Design review of a nanobody against a bacterial acetyltransferase

The starting design is a 124-residue nanobody that rests its framework against a helix of a bacterial acetyltransferase and extends CDR3 toward the neighboring strands and loops. All structures are predicted, and every effect on binding is computed from them rather than measured.

Target sequence: MLETARLLLTPLTLEEDAAALFAIQSDPVVMRYWNHAPWTDLVQARDAIVADQAAQADGTLWKLGIRERDSGALVGTCMLFAVERDSRRGEIGYNLAASAQGKGYMTEALDGFIRHLFTVRGLRRLEAEIDPRNAASAKLLLRLGFQQEGLLRERWVVDGEISDSALYGLLAEDFQRARPAA

Starting binder: EVQLVESGGGVVQPGRSLRLSCAASGFTFSKDPMHWVRQAPGKGLEWIGNIDPDGDKNYNPSLKSLVTISRDDSTNTLYLQMNSLRAEDTAIYYCAKFSIDYGGSRGYAFEFYWGKGTLVTVSS

The predicted pose of the binder on its target:
């Protein structure tokens, strides 16, 4: 469990989170730049939580629900995956419910999550891949100290739409410089 | 067509053992990880564990001491051994085949194939 000023970052559970996760992942605004279509059936949320449990048990995923501290409401998720143990690097992913956007929540959540990854888990480098048209995500990554390191042309085809990927990297020392501890 | 058919469920007394089987067809069983999942009445799905093609096993920590997963690649069969059964182990038990493809920070995709399930009732 990780805590921030307004948020709790805790594992997802089937009993509490399937409906809320479905609401987030079925929203075409939230899913606009993702590599798959929005969900259309609650079973997809239940299947995802089961798959996440399996991947976390074998060490290939670490995923947390982002919750408002006061209400307990699930407002988003963040995750670490594609971990390269010897190089001490991994990739992050995240999303936020449309109703929770514009409150600084994702910056706050990822600041806590990334700080834990560098200081407790001993990672030295994080990576992120976004659609370059996703200006909000690009600004977020830059604010957290990420730097764009590449562009992969036509990396995805989702429902017939071709899109590029922008690749971002973050070193632990760049994060400390951009987001010094208080 | 991927098909997964569970068997071996039934009514058992608390403290007894039970072995479930899952017959698999329609894919190369020996090359895929296989999973057991259960759903208790009125509850969500709970992942029990998996077994990789190499025989490596991972278990839900809350169930690790109660279950053993094995596979027989010569018969395309997945097994779940459950010991010291309790009333709370009453559930429909499913075998599953799934994979996750993480597409960077843009999310991930997955495919799921489930069996029909086999009911295990633990009651005196």
């Amino acid at each position: 469990m990780l805590e921030t000023a307004r948020l709790l970052l805790t594992p997802l559970t089937l009993e509490e989170d399937a409906a809320a996760l479905f609401a987030i992942q079925s929203d075409p605004v939230v899913m606009r730049y993702w590599n798959h279509a929005p969900w259309t059936d609650l079973v997809q949320a239940r299947d995802a939580i089961v798959a996440d449990q399996a991947a976390q048990a074998d060490g290939t995923l670490w995923k947390l629900g982002i919750r408002e501290r006061d209400s307990g409401a699930l407002v988003g998720t963040c995750m670490l995956f594609a971990v390269e143990r010897d190089s001490r690097r991994g990739e992050i992913g995240y999303n936020l419910a449309a109703s929770a956007q514009g409150k600084g929540y994702m910056t706050e959540a990822l600041d806590g999550f990334i700080r834990h990854l560098f200081t407790v888990r001993g990672l030295r480098r994080l990576e992120a891949e976004i659609d370059p048209r996703n200006a909000a995500s690009a600004k977020l990554l830059l604010r957290l100290g990420f730097q764009q390191e590449g562009l992969l042309r036509e990396r995805w085809v989702v429902d017939g739409e071709i899109s590029d990927s922008a690749l971002y990297g973050l070193l632990a020392e760049d994060f400390q410089r951009a987001r010094p501890a208080a | 067509e991927v098909q997964l058919v569970e068997s071996g469920g039934g009514v058992v007394q608390p403290g007894r053992s039970l072995r479930l089987s899952c017959a698999a067809s329609g894919f190369t069983f020996s090359k895929d990880p296989m999973h057991w999942v259960r759903q208790a009445p009125g509850k969500g799905l709970e992942w029990i564990g998996n077994i990789d093609p190499d025989g490596d096993k991972n278990y839900n920590p809350s169930l690790k001491s109660l279950v053993t997963i094995s596979r027989d690649d010569s018969t395309n069969t997945l097994y779940l051994q459950m010991n010291s059964l309790r009333a709370e182990d009453t559930a429909i038990y499913y075998c599953a085949k799934f994979s996750i493809d993480y597409g960077g920070s843009r999310g991930y995709a997955f495919e799921f194939y489930w069996g029909k399930g086999t009911l295990v009732t633990v009651s005196s």

Numbering is sequential along each chain, with no antibody scheme. Binder V37, L45, W47, F98, I100, F110 and F112 line the target helix spanning D47 to D58. Farther out, binder R106 forms a salt bridge with target D131, surrounded by hydrogen bonds. Every mutation is made in the binder, on the best design so far, called the working design.

The first candidate combines I100->M, G103->N, G104->F and F110->V. I100 and F110 touch target A51 and A48 respectively, while both glycines graze target E129. On this prediction, the set would make binding weaker. No reliable pose emerges; the loop may lack room for larger residues at the glycines, but the cause is unresolved.

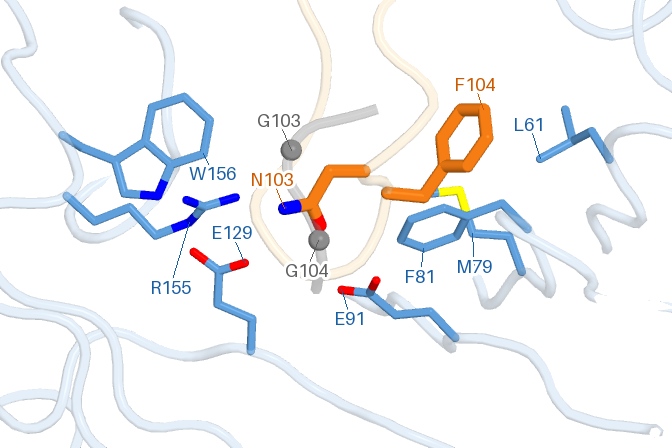
G104->F and G103->N overlaid on the earlier pose near target F81, E91 and E129, with old side chains gray, new ones orange and target residues blue. Only one of the repeated predictions is pictured each time, with dashes for its possible hydrogen bonds; some don't hold up in repeat predictions, and the text doesn't count them.

The next candidate carries P33->S, I100->V, R106->S and F112->L. P33 has no steady contact, I100 and F112 meet target A51, and R106 pairs with target D131. Looking at these mutations, the predicted binding verdict is unfavorable. The binder cannot be placed confidently. Losing the arginine's charge and reach is a plausible cause, though it is not tested alone.

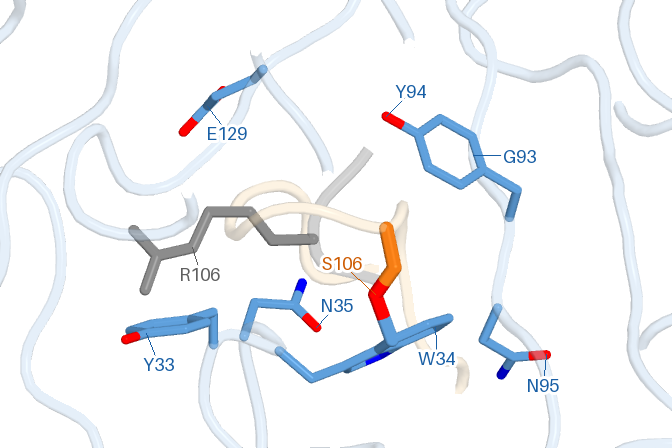
R106->S near target Y33, W34, N35 and E129.

Another candidate brings D52->N, D54->E, F98->L and G103->S. Neither binder aspartate has a steady partner, F98 lies against target A51 and A54, and G103 brushes target N35 and E129. This combination is expected to strengthen the complex greatly, and it becomes the working design.

Binder N52 now hydrogen-bonds to the backbone of target A57, L98 covers target A54 and A55, and S103 meets target W156; binder E54 makes no steady contact. Binder P33 and H35 also engage target D58, while earlier packing by binder V37, N58 and I100 is lost. A smaller residue at 98 may let the helix settle differently, and a neutral one at 52 may suit the acidic target D58, but no mutation can take sole credit.

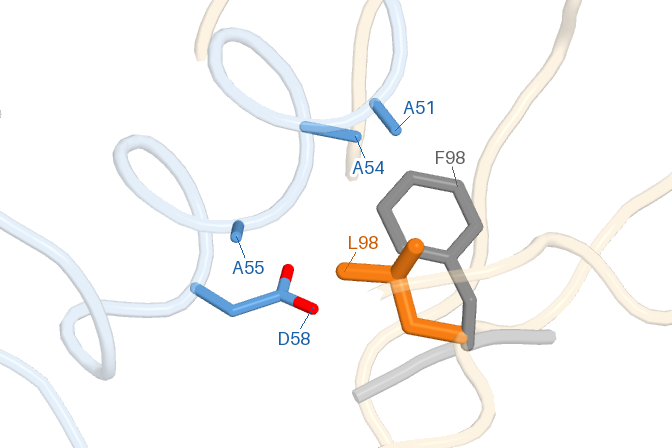
F98->L beside target A51, A54, A55 and D58, with the old binder overlaid on the new pose.

G104->L and Y108->K come next. G104 has no steady contact, whereas Y108 hydrogen-bonds to target D52 and K63 and lies against target L61, M79 and F81. Should the binder carry both, its predicted affinity will hold roughly steady, so the working design stays. L104 gains target F81, while K108 only skims target N35 and H36. The new hydrophobic contact may offset the lost ring.

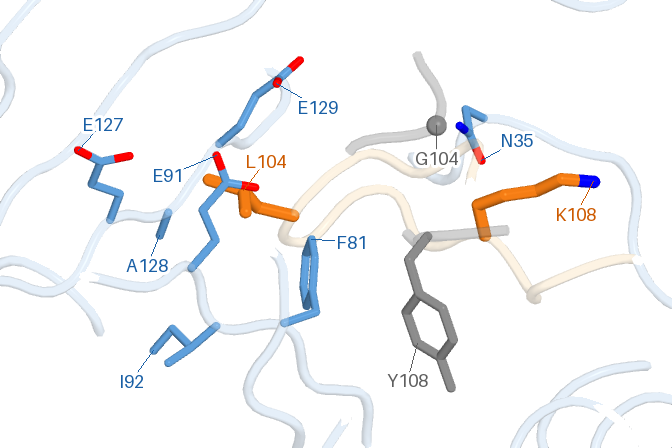
Y108->K and G104->L near target N35, F81, E91 and E129.

The following candidate pairs P33->L with F112->P. P33 touches target D58, and F112 covers target V50, A51 and A54. On this prediction, the pair would make binding much weaker. There is no dependable pose to explain why, although both mutations could disturb the fit along the helix.

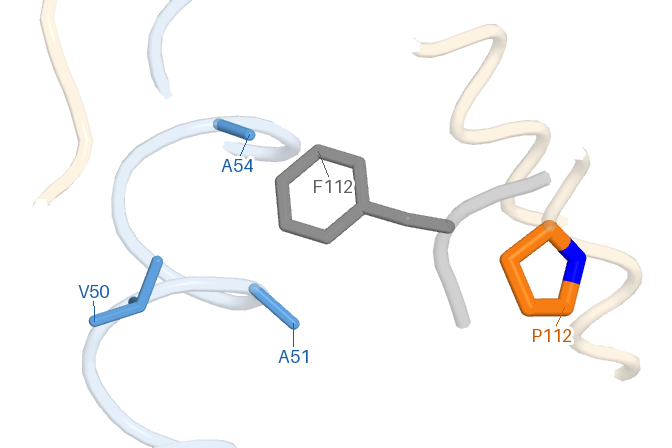
F112->P overlaid on the earlier pose beside target V50, A51 and A54.

Y108->R and F112->L replace the tyrosine on target L61, M79 and F81 and the phenylalanine on the helix. For this pair, the computed binding verdict is unfavorable. R108 keeps only target F81, and L112 only target V50. Both rings apparently cover surface that their replacements leave bare, with no compensating contact.

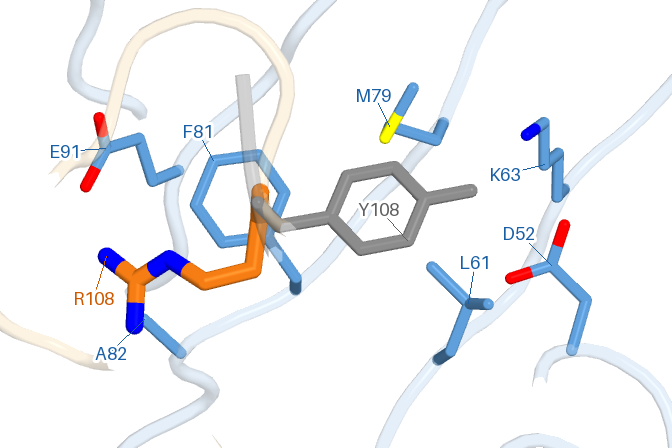
Y108->R among target D52, L61, K63, M79 and F81.

Next are N50->M, S105->V, Y108->Q and F110->Y. N50 hydrogen-bonds to target A57 and D58, S105 grazes target F81, E91 and E129, Y108 occupies the patch around target F81, and F110 touches target A55 and L61. Together, these are expected to weaken the complex. Y110 adds hydrogen bonds to target D52, but M50 offers only packing, and V105 and Q108 make glancing contacts. The losses at 50 and 108 probably outweigh the gain.

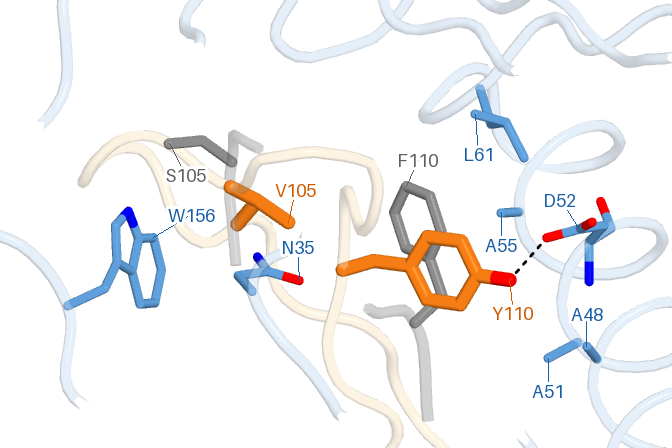
S105->V and F110->Y with target N35, D52, A55, L61 and W156.

A109->H and F110->P alter adjacent CDR3 positions. A109 has no steady partner, and F110 rests on target A55 and L61. Should the binder carry both, its modelled affinity will rise, and this becomes the working design. H109 lies against target W34 and H36 and hydrogen-bonds to the latter. P110 keeps the old contacts and adds target A51, while binder Y108 trades target M79 for T60. Histidine plausibly supplies a new foothold as proline stiffens the loop, though their contributions are not separated.

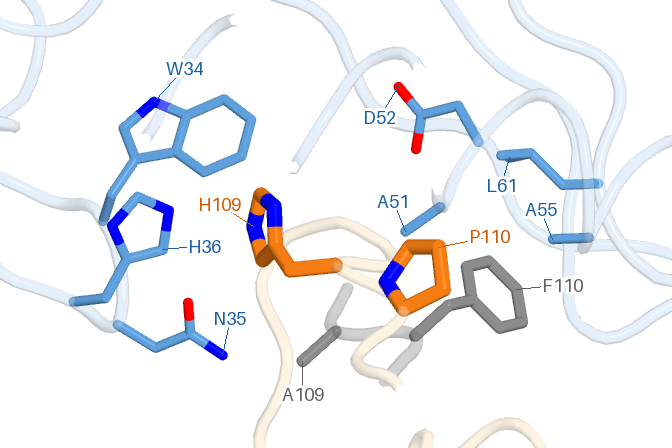
F110->P and A109->H with target W34, H36, A51, A55 and L61.

Another candidate joins L98->Y and R106->K. L98 sits on target A54 and A55. R106, besides its salt bridge, hydrogen-bonds to target S163 and S165 and the backbones of target Y33 and D164. On this prediction, binding would be much weaker, and the pose is uncertain. Lysine keeps the charge but probably cannot reproduce that network, and tyrosine may crowd the helix.

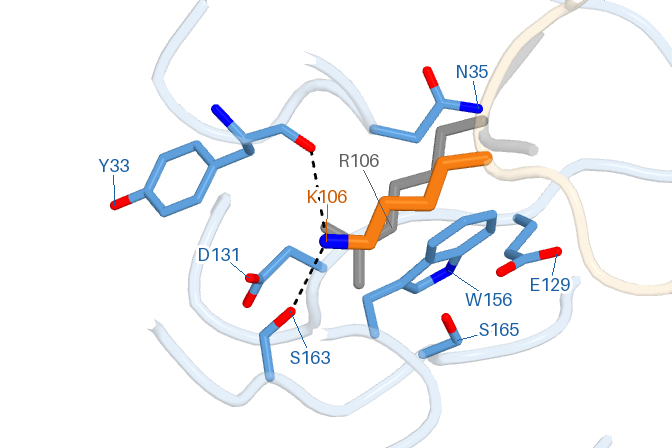
R106->K among target Y33, D131, W156, S163 and S165.

N52->D, L98->F, H109->A and P110->F restore starting residues. N52 bonds to target A57, H109 to target H36, and L98 and P110 both touch target A55. Looking at this reversal, the predicted verdict on binding is strongly unfavorable. The pose shifts: binder D52 has no steady contact, A109 scarcely reaches target H36, both phenylalanines resume their starting contacts, and binder P33 and H35 release target D58. The retained binder E54 and S103 thus seem insufficient to hold the improved arrangement.

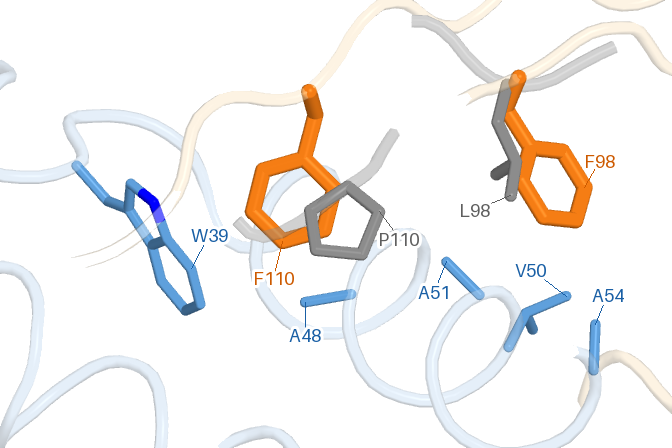
P110->F and L98->F near target A48, A51 and A54, with the old binder overlaid on the new pose.

R106->F, G107->K, Y108->L and H109->I rewrite a continuous stretch. R106 pairs with target D131, G107 brushes target W34, M79 and F81, Y108 covers target A55, T60, L61 and F81, and H109 bonds to target H36. The set is expected to weaken the complex. F106 finds no steady partner, K107 only grazes the target, L108 retains just target F81, and I109 touches target H36 without a hydrogen bond. Hydrophobic side chains appear to be poor substitutes for the polar anchors.

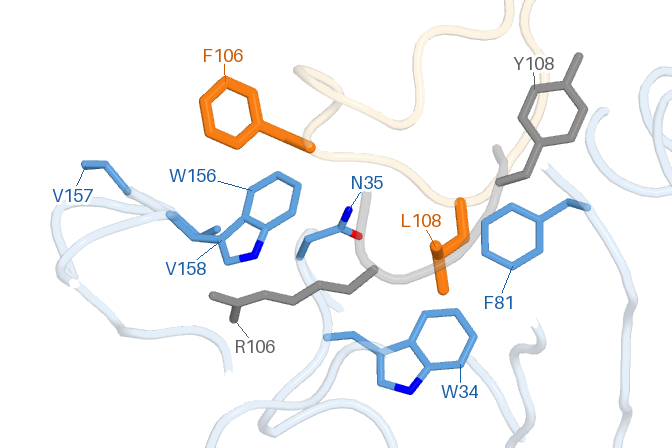
R106->F and Y108->L near target W34, N35, F81 and W156, with the old binder overlaid on the new pose.

The next candidate has P33->Q, N52->L, L98->W and S105->D. The first three positions contact the target helix at D58, A57 and A54, while S105 now hydrogen-bonds to target N35. Should the binder carry these, its predicted affinity will fall sharply. No convincing pose results. Tryptophan may be too bulky, and aspartate may be repelled by target E91 and E129.

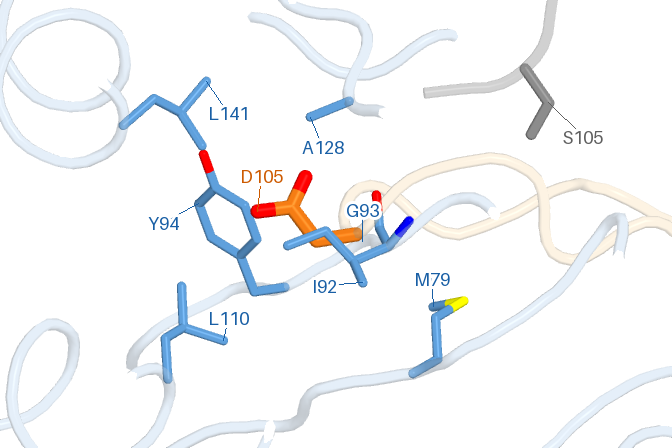
S105->D overlaid on the earlier pose, with target M79, I92, G93 and Y94.

L98->G and S105->G remove the side chains facing target A54 and A55 and target N35, respectively. On this prediction, the pair would make binding far weaker. The placement is unreliable, so lost contacts and a more flexible CDR3 are only likely explanations.

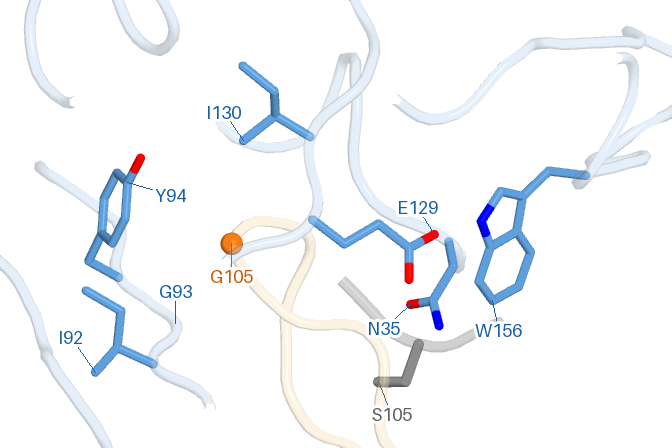
S105->G overlaid on the earlier pose near target N35, E129 and W156.

P33->H, N58->V, L98->Y and Y108->I follow. P33 touches target D58, binder N58 bonds to the backbone of target A57, and L98 and Y108 share target A55. Here the computed binding verdict is strongly unfavorable. No trustworthy pose is available, but larger residues at 33 and 98 could obstruct the helix.

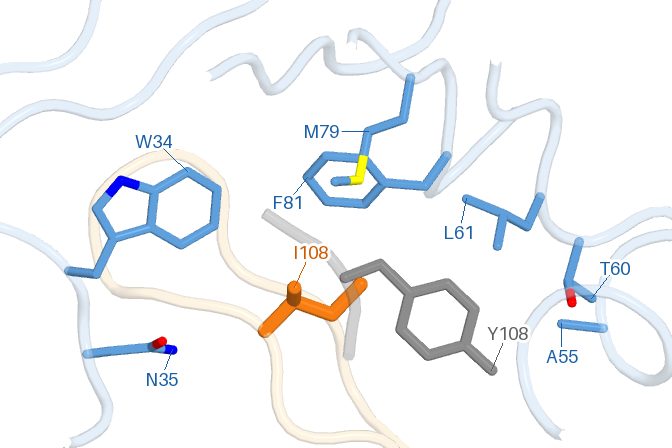
Y108->I overlaid on the earlier pose near target A55, T60, L61 and F81.

N50->K and N58->Y replace asparagines that hydrogen-bond to the backbone of target A57, with N50 also bonding to target D58. The pair is expected to weaken the complex greatly. K50 forms a salt bridge with target D58 and Y58 lies against target A57 and D58, yet the asparagines' hydrogen bonds vanish, as do those from binder H35 and N52. The salt bridge apparently cannot repay the loss of a fitted polar network.

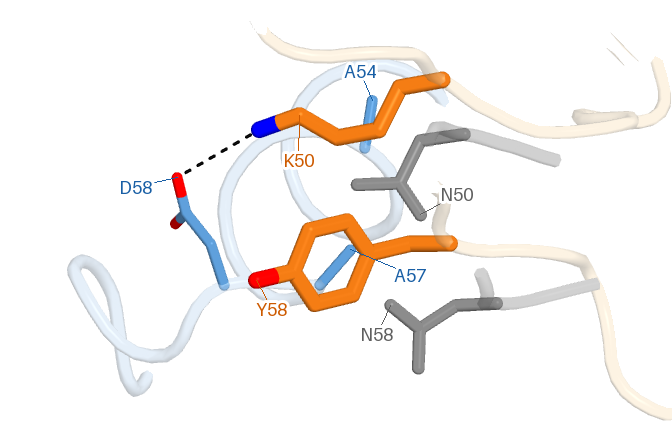
N50->K and N58->Y beside target A54, A57 and D58.

The best design overall carries D52->N, D54->E, F98->L, G103->S, A109->H and F110->P. It is predicted to bind far better than the start, with a confidently modelled interface.

Final binder: EVQLVESGGGVVQPGRSLRLSCAASGFTFSKDPMHWVRQAPGKGLEWIGNINPEGDKNYNPSLKSLVTISRDDSTNTLYLQMNSLRAEDTAIYYCAKLSIDYSGSRGYHPEFYWGKGTLVTVSS

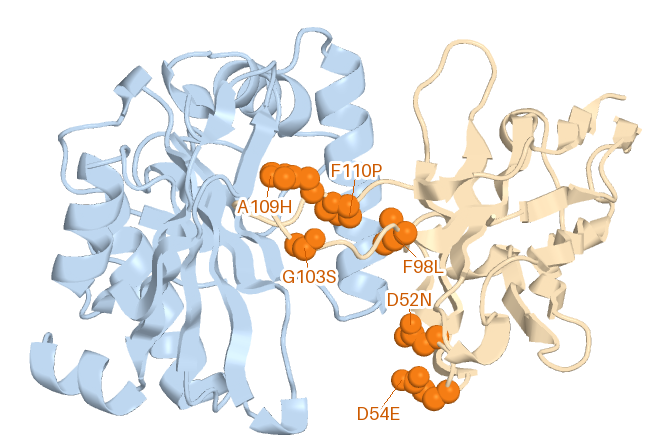
The whole final complex, with the target pale blue, the binder pale orange and side chains that differ from the start as orange spheres.

Along the target's alanine-rich helix, the predictions favor closely fitted hydrophobic side chains: binder L45, W47, L98, P110 and F112. At target A57 and D58, they favor compact P33 and neutral hydrogen-bonding partners in binder H35, N50, N52 and N58. Beyond the helix, they favor arginine at binder 106 for the site around target D131, histidine at 109 against target W34 and H36, and serine at 105 beside target N35. Binder Y108 suits the patch around target L61 and F81, although lysine is tolerated there alongside G104->L.

The predictions argue against aromatic residues or glycine at binder 98, larger residues at 33, replacing R106 or F112, and trading the CDR2 hydrogen bonds for bulk or charge. Because every candidate changes several residues, these preferences are inferences from combinations.